Q: The target is a bacterial GrpB family protein: MQHITVVPYDPAWSGLYEAEAQAIAGVLGQRLTAIHHIGSTAVPGLAAKPVIDIMPVVRAVTEADECRADFEALGYEYLGEFGIPGRRYLRKGGDEWTHQMHIFASDDVHAIARHLAVRDYLRAHPARAAAYGALKLELAARFPYDIDGYCDGKDAFVGALERDALEWRAACDLKNGSNKA

The starting nanobody is: QVQLQESGGGLVQAGGSLRLSCAASGRVSRIEDMGWFRQAPGKEREFVATIEKKEGQPYYTDSVKGRFTISRDNAKNTVYLQMNSLKPDDTAVYYCAAFRSSFGFLGDLHFYAYWGQGTQVTVSS

Modelled complex:
Amino acid sequence: MQHITVVPYDPAWSGLYEAEAQAIAGVLGQRLTAIHHIGSTAVPGLAAKPVIDIMPVVRAVTEADECRADFEALGYEYLGEFGIPGRRYLRKGGDEWTHQMHIFASDDVHAIARHLAVRDYLRAHPARAAAYGALKLELAARFPYDIDGYCDGKDAFVGALERDALEWRAACDLKNGSNKA
Amino acid sequence: QVQLQESGGGLVQAGGSLRLSCAASGRVSRIEDMGWFRQAPGKEREFVATIEKKEGQPYYTDSVKGRFTISRDNAKNTVYLQMNSLKPDDTAVYYCAAFRSSFGFLGDLHFYAYWGQGTQVTVSS
């Protein structure tokens, strides 16, 4: 039975990401087109499970499959799509996960955009990040061993958050004439 | 809640075969991937195989590739592990796992697993 733990933001998380990102880049080599810190640990001030979420971007996810043994040597379980089409999901640390990896192909533009948009939106909107952190702390306290209760309790908030983040990013792109124009 | 019921374990001679089954019941609509993990005495639980819900793409740990086949019957919410060419090193308790998805997983991309009770597989030399 897994205990659901949410803790205050720890500034050390960015260094943990950087160290692991270097190791992942070493494994993927020329296959890697970008690598990002994503998820709640990428947002300063946001309470989170202390698990570092990492999004490597590759030309094709079948190229990541070629690196499976090397990822396993780093301590990762290679778990495939795991519920998100086009993803390769990996995790490290056994029952007490320390890192999760979400590999997407560079042409999976929507999957990449939604992860980055939510991260960037929360970084730019501290009040929304604080509200999300407070909700997670409340749900973890109320449902410390009830995965369904925890996840159900946050689904509406996170759905609205993603919609707002994508809308915000599109508005920013139009105003700036950005690289996605 | 989700309940997982394993069956098909037992004692088999090296080189033999077994087929494990795991049926999911309860709130099965949230189950995405299903799979098998195993734990030998004194060792940590290790990944064996998983299979995707929609396209059925299987993934295997290297030590079982070519010998084990995972398959899934979505209508029955059941996953199977066909284990051929069994070796004494395959001796372990085999656990069925079912992984739920969660909408809006950004920052909390933790797919929580439901676990079965385990079924013993013993391969004699």

A: All structures and binding outcomes here are computed predictions, not measurements.

Q: The first candidate swaps binder Gly104 to Pro, Phe105 to Leu, Leu109 to Tyr and His110 to Asp. On the target, the originals respectively touch Val158 (faintly), Arg114, Ile38 and Gln100. What happens?

A: Predicted binding is unchanged, so the start remains the current lead. Tyr109 moves to target Ile4, Lys49 and Tyr150, while Asp110 forms a salt bridge with target Lys154. Gains and losses may cancel.

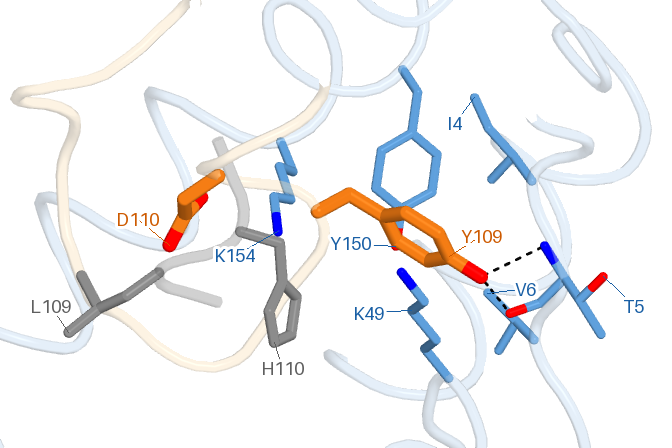
Leu109 to Tyr and His110 to Asp, with old side chains (gray) overlaid on the new pose (orange) near target Ile4, Lys49, Tyr150 and Lys154 (blue). Throughout, dashed lines are the polar contacts of just the one model drawn; some don't hold up in repeat predictions, and the text doesn't count them.

Q: What about Arg100 to Glu, Phe105 to Leu, Asp108 to Asn and Leu109 to Phe? Arg100 pairs with target Asp148 and Asp152, and Asp108 with target Lys154.

A: The set is predicted to be harmful, and the binder cannot be placed reliably. Glutamate facing two aspartates may be repelled, though any of the swaps could contribute.

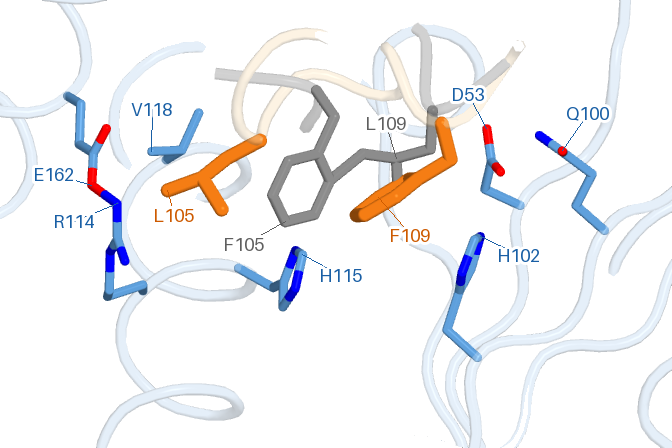
Leu109 to Phe and Phe105 to Leu, with target Asp53, His102, Arg114 and His115.

Q: Binder Asp33 hydrogen-bonds to the backbone of target Phe82 and Gly83. How does Asp33 to Trp fare?

A: It is less likely to bind, by the model. No dependable pose emerges, so crowding by the large ring is only a guess.

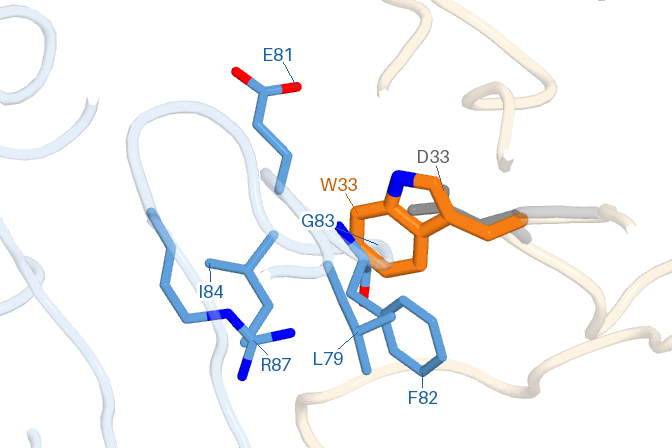
Asp33 to Trp, overlaid on the earlier pose near target Phe82 and Gly83.

Q: And Tyr114 to Arg, where the tyrosine hydrogen-bonds to target Asp148?

A: That is expected to reduce affinity. Arginine could in principle pair with aspartate, but the structure is too uncertain to explain the result.

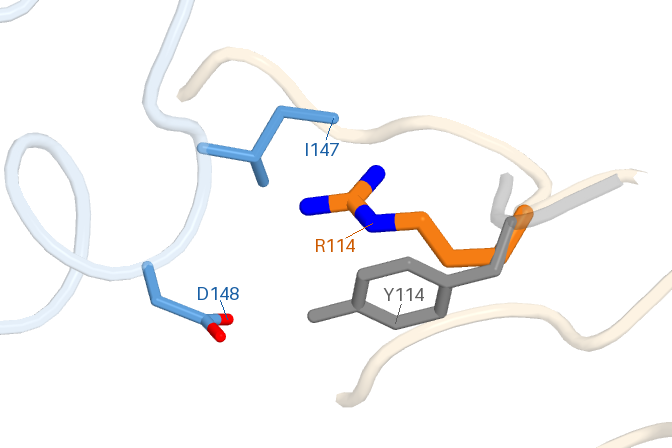
Tyr114 to Arg, overlaid on the earlier pose beside target Ile147 and Asp148.

Q: Binder Asp108 hydrogen-bonds to target Tyr132 and pairs with target Lys154. What does Asp108 to Asn do alone?

A: It is predicted to be harmless, but is not kept. Asn108 only grazes those partners, suggesting that the charge is dispensable.

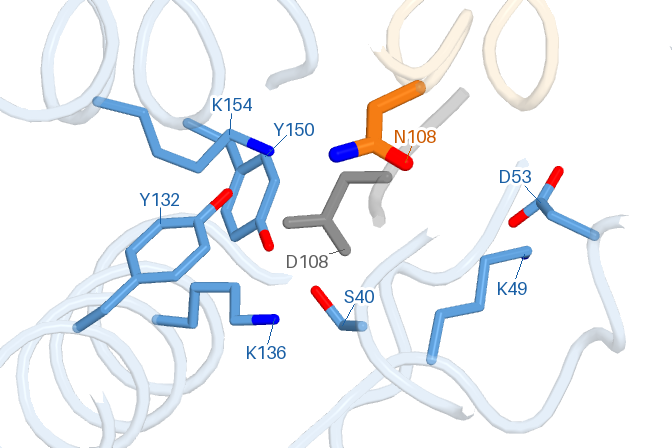
Asp108 to Asn, near target Tyr132 and Lys154.

Q: Next come Tyr59 to Val, Arg100 to Asn, Leu109 to Phe and Tyr114 to Gly. The originals touch target Gly80, Asp152, His102 and Asp148, respectively.

A: Predicted binding is reduced, with no trustworthy pose to show why. Lost polar contacts or extra bulk at 109 could be responsible.

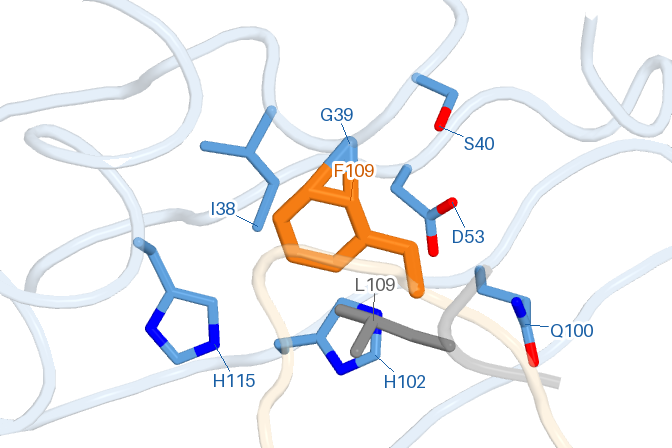
Leu109 to Phe, among target Ile38, Asp53, His102 and His115.

Q: How about Glu52 to Ser, Leu106 to Ser, Phe111 to Tyr and Ala113 to Asp? Glu52 lies beside target Glu81, Leu106 against target Val118, and Phe111 against target Phe82 and Ile84. Ala113 brushes target Gln2 and Ile147.

A: Predicted binding is improved, and this candidate becomes the current lead. Tyr111 hydrogen-bonds to target Arg87, Asp113 pairs with target Arg91, and Ser106 meets target Glu162. Ser52 has no stable contact but removes a like-charge encounter. Better polar matching probably helps, though no swap can take individual credit.

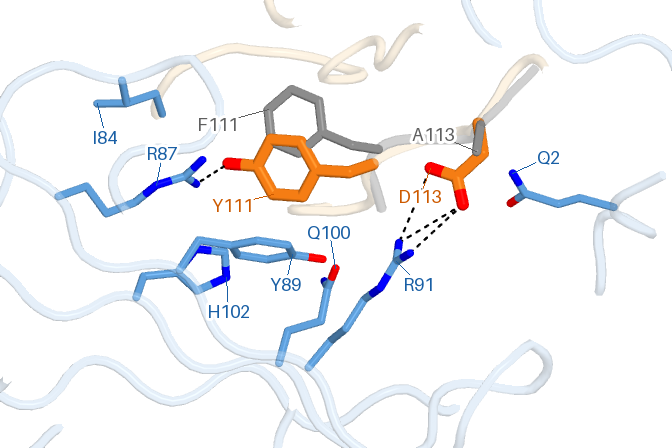
Phe111 to Tyr and Ala113 to Asp, with target Arg87, Tyr89 and Arg91.

Q: Binder Asp113 now has that salt bridge and rests on target Trp97. What follows from Asp113 to Gln?

A: Expected affinity is about the same, and aspartate stays. Gln113 hydrogen-bonds to target Arg91 and keeps the tryptophan contact, so a neutral polar partner seems sufficient.

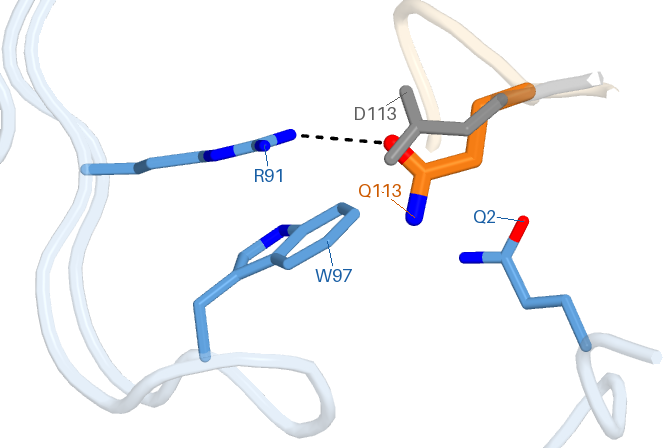
Asp113 to Gln, beside target Gln2, Arg91 and Trp97.

Q: Binder Tyr59 lies along target Tyr78, Leu79 and Gly80. What of Tyr59 to Thr?

A: Predicted binding is unchanged, and tyrosine is retained. Threonine scarcely reaches that stretch, suggesting that this packing contributes little here.

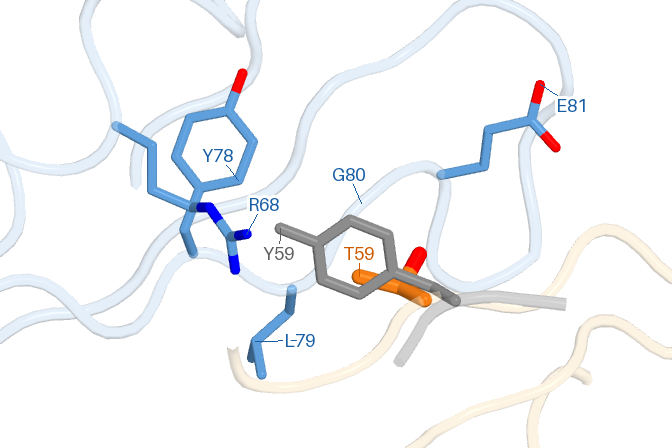
Tyr59 to Thr, near target Tyr78, Leu79 and Gly80.

Q: In the current lead, His110 touches target Lys49 and Val51. How does His110 to Arg do?

A: The model finds it about as likely to bind, so it is not adopted. Arg110 only skims target Trp97 and Gln100, which suggests histidine was adding little.

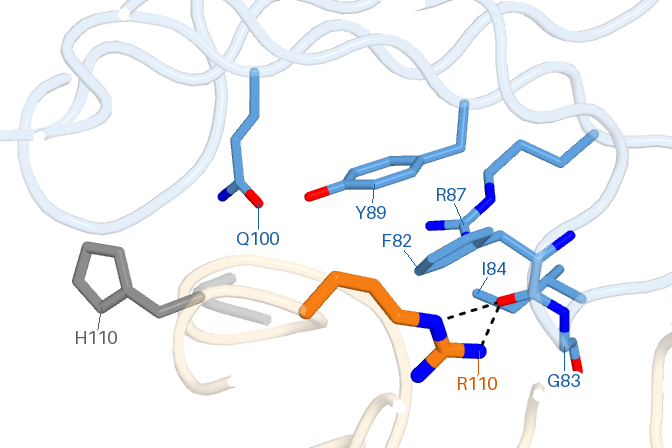
His110 to Arg, with the old binder overlaid on the new pose near target Phe82, Tyr89 and Gln100.

Q: And His110 to Glu, starting from those same contacts?

A: This is expected to enhance affinity greatly, and it becomes the current lead. Glu110 forms salt bridges with target Lys136 and Lys154 and hydrogen-bonds to target Tyr150. An acid appears to suit this lysine-rich patch. The earlier aspartate brought no net gain, perhaps because it is shorter or because its companion swaps offset it.

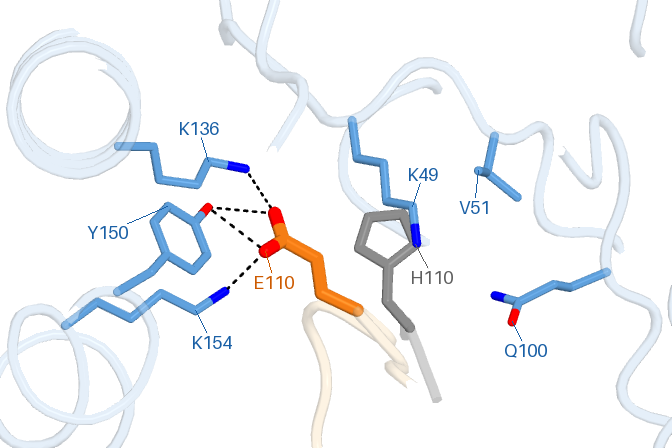
His110 to Glu, with target Lys136, Tyr150 and Lys154.

Q: Binder Glu32 makes only glancing contact with target Gly83. What about Glu32 to Val?

A: The swap is predicted to be helpful and is carried forward. Val32 itself hardly meets target Phe82 and Gly83, so its own contacts do not explain the gain. The neighboring loops may settle differently: binder Thr50 and Ser52 gain hydrogen bonds to the target backbone, while binder Asp33 loses its own.

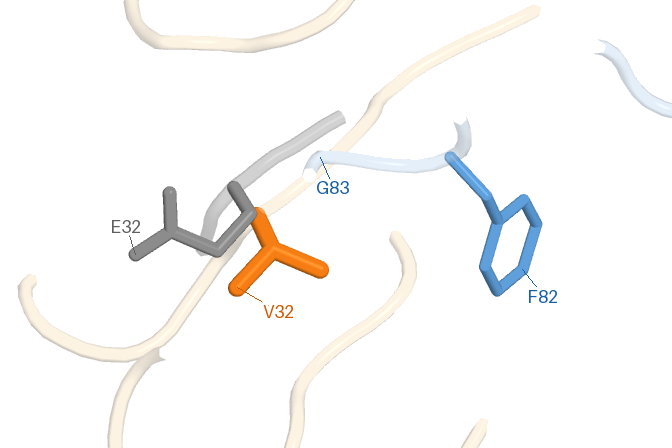
Glu32 to Val, beside target Phe82 and Gly83.

Q: Binder Tyr112 sits against target Gln2, Ile4, Ile147, Tyr150 and Cys151. What does Tyr112 to Leu do?

A: Predicted binding is sharply reduced. Leucine keeps the helix contacts but loses target Gln2 and Ile4. The larger ring probably bridges the two surfaces.

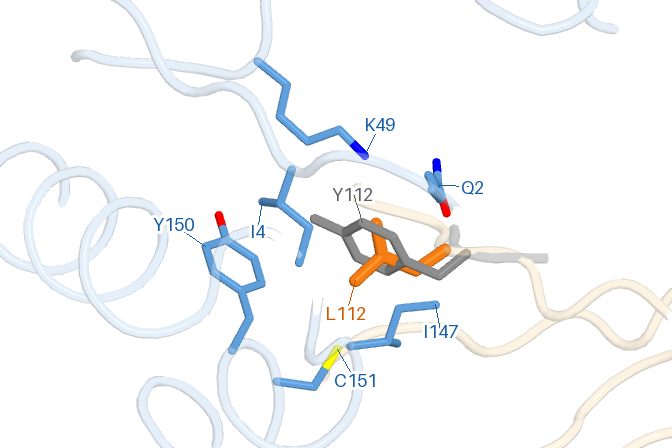
Tyr112 to Leu, among target Gln2, Ile4, Ile147, Tyr150 and Cys151.

Q: Consider Arg30 to Tyr, Asp33 to Tyr, Leu109 to Tyr and Tyr111 to Pro. Their present partners include target Asp155, Phe82, His102 and Arg87, respectively.

A: This candidate is far less likely to bind, by the model. Tyr109 keeps leucine's contacts and Tyr33 still meets target Phe82, but Tyr30 gives up a salt bridge, and Pro111 loses hydrogen bonds to target Arg87 and Lys49. Those losses may matter, though the effects cannot be separated.

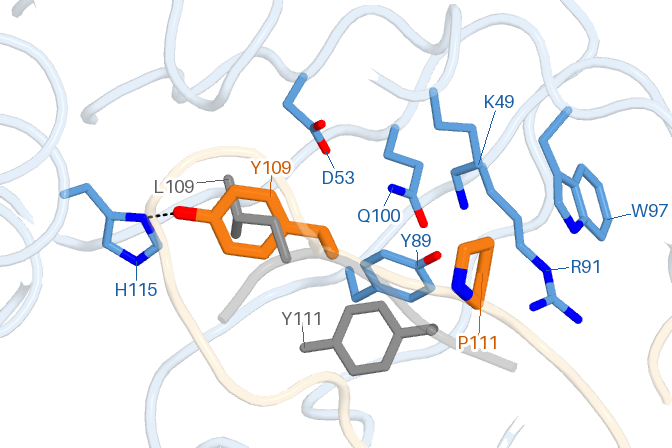
Tyr111 to Pro and Leu109 to Tyr, with target Asp53, Arg91, Trp97 and Gln100.

Q: What about Phe99 to Trp, Leu109 to Lys, Glu110 to Gln and Tyr111 to Ser? The two rings touch target Phe82, Leu109 meets target Ile38, and Glu110 pairs with target Lys154.

A: Together they are predicted to be very harmful, leaving no credible pose. Removing the acid and a ring while putting charge into leucine's pocket plausibly disrupts the central loop.

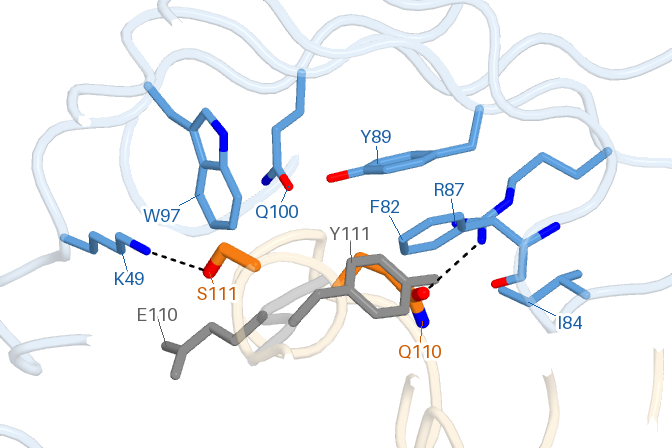
Tyr111 to Ser and Glu110 to Gln, with target Lys49, Phe82, Arg87 and Tyr89.

Q: How do Arg27 to Glu, Ser102 to Asn, Phe105 to Tyr and Asp113 to Glu fare? The originals contact target Asp152, Lys154, Ile84 and Arg91, respectively.

A: They are expected to reduce affinity greatly. Glu27 loses arginine's salt bridge and sits near target Asp148, and Asn102 loses serine's hydrogen bond. Tyr105 shifts to target Glu162, while Glu113 keeps its salt bridge. Repulsion at 27 is a plausible contributor, but is not isolated.

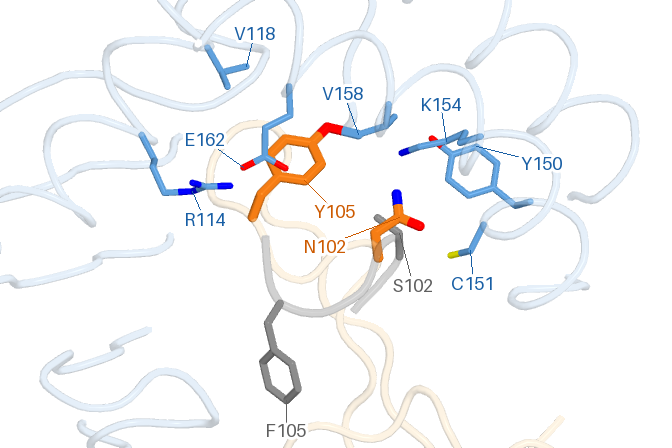
Phe105 to Tyr and Ser102 to Asn, with the old binder overlaid on the new pose near target Cys151, Lys154 and Glu162.

Q: Which design comes out best overall?

A: The one carrying Glu32 to Val, Glu52 to Ser, Leu106 to Ser, His110 to Glu, Phe111 to Tyr and Ala113 to Asp. Its predicted binding is greatly improved over the start, and its interface is confidently modelled: QVQLQESGGGLVQAGGSLRLSCAASGRVSRIVDMGWFRQAPGKEREFVATISKKEGQPYYTDSVKGRFTISRDNAKNTVYLQMNSLKPDDTAVYYCAAFRSSFGFSGDLEYYDYWGQGTQVTVSS

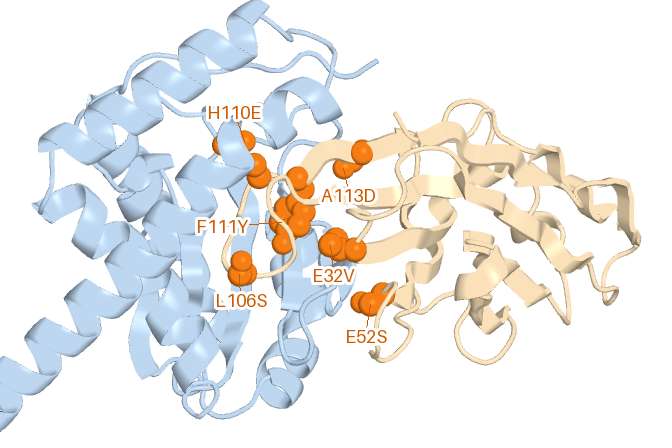
The final complex, with the target pale blue, the binder pale orange and the changed side chains as orange spheres.

Q: What does this target want from a binder?

A: The predictions favor an interface centered on binder residues 109 to 113. The clearest preferences are glutamate at 110, facing the target's lysines, and tyrosine at 112, spanning the target's N-terminus and a helix. Position 113 accepts aspartate or glutamine opposite target Arg91. Leucine at 109, by target Ile38 and His102, and tyrosine at 111, by target Phe82 and Arg87, also look suitable, though they change only in groups. The same caution applies to keeping arginines at 27, 30 and 100 against the target's acidic helix.

The predictions also favor valine over glutamate at 32. They argue against tryptophan at 33, leucine at 112, arginine at 114 and, more tentatively, acids placed beside the target's own.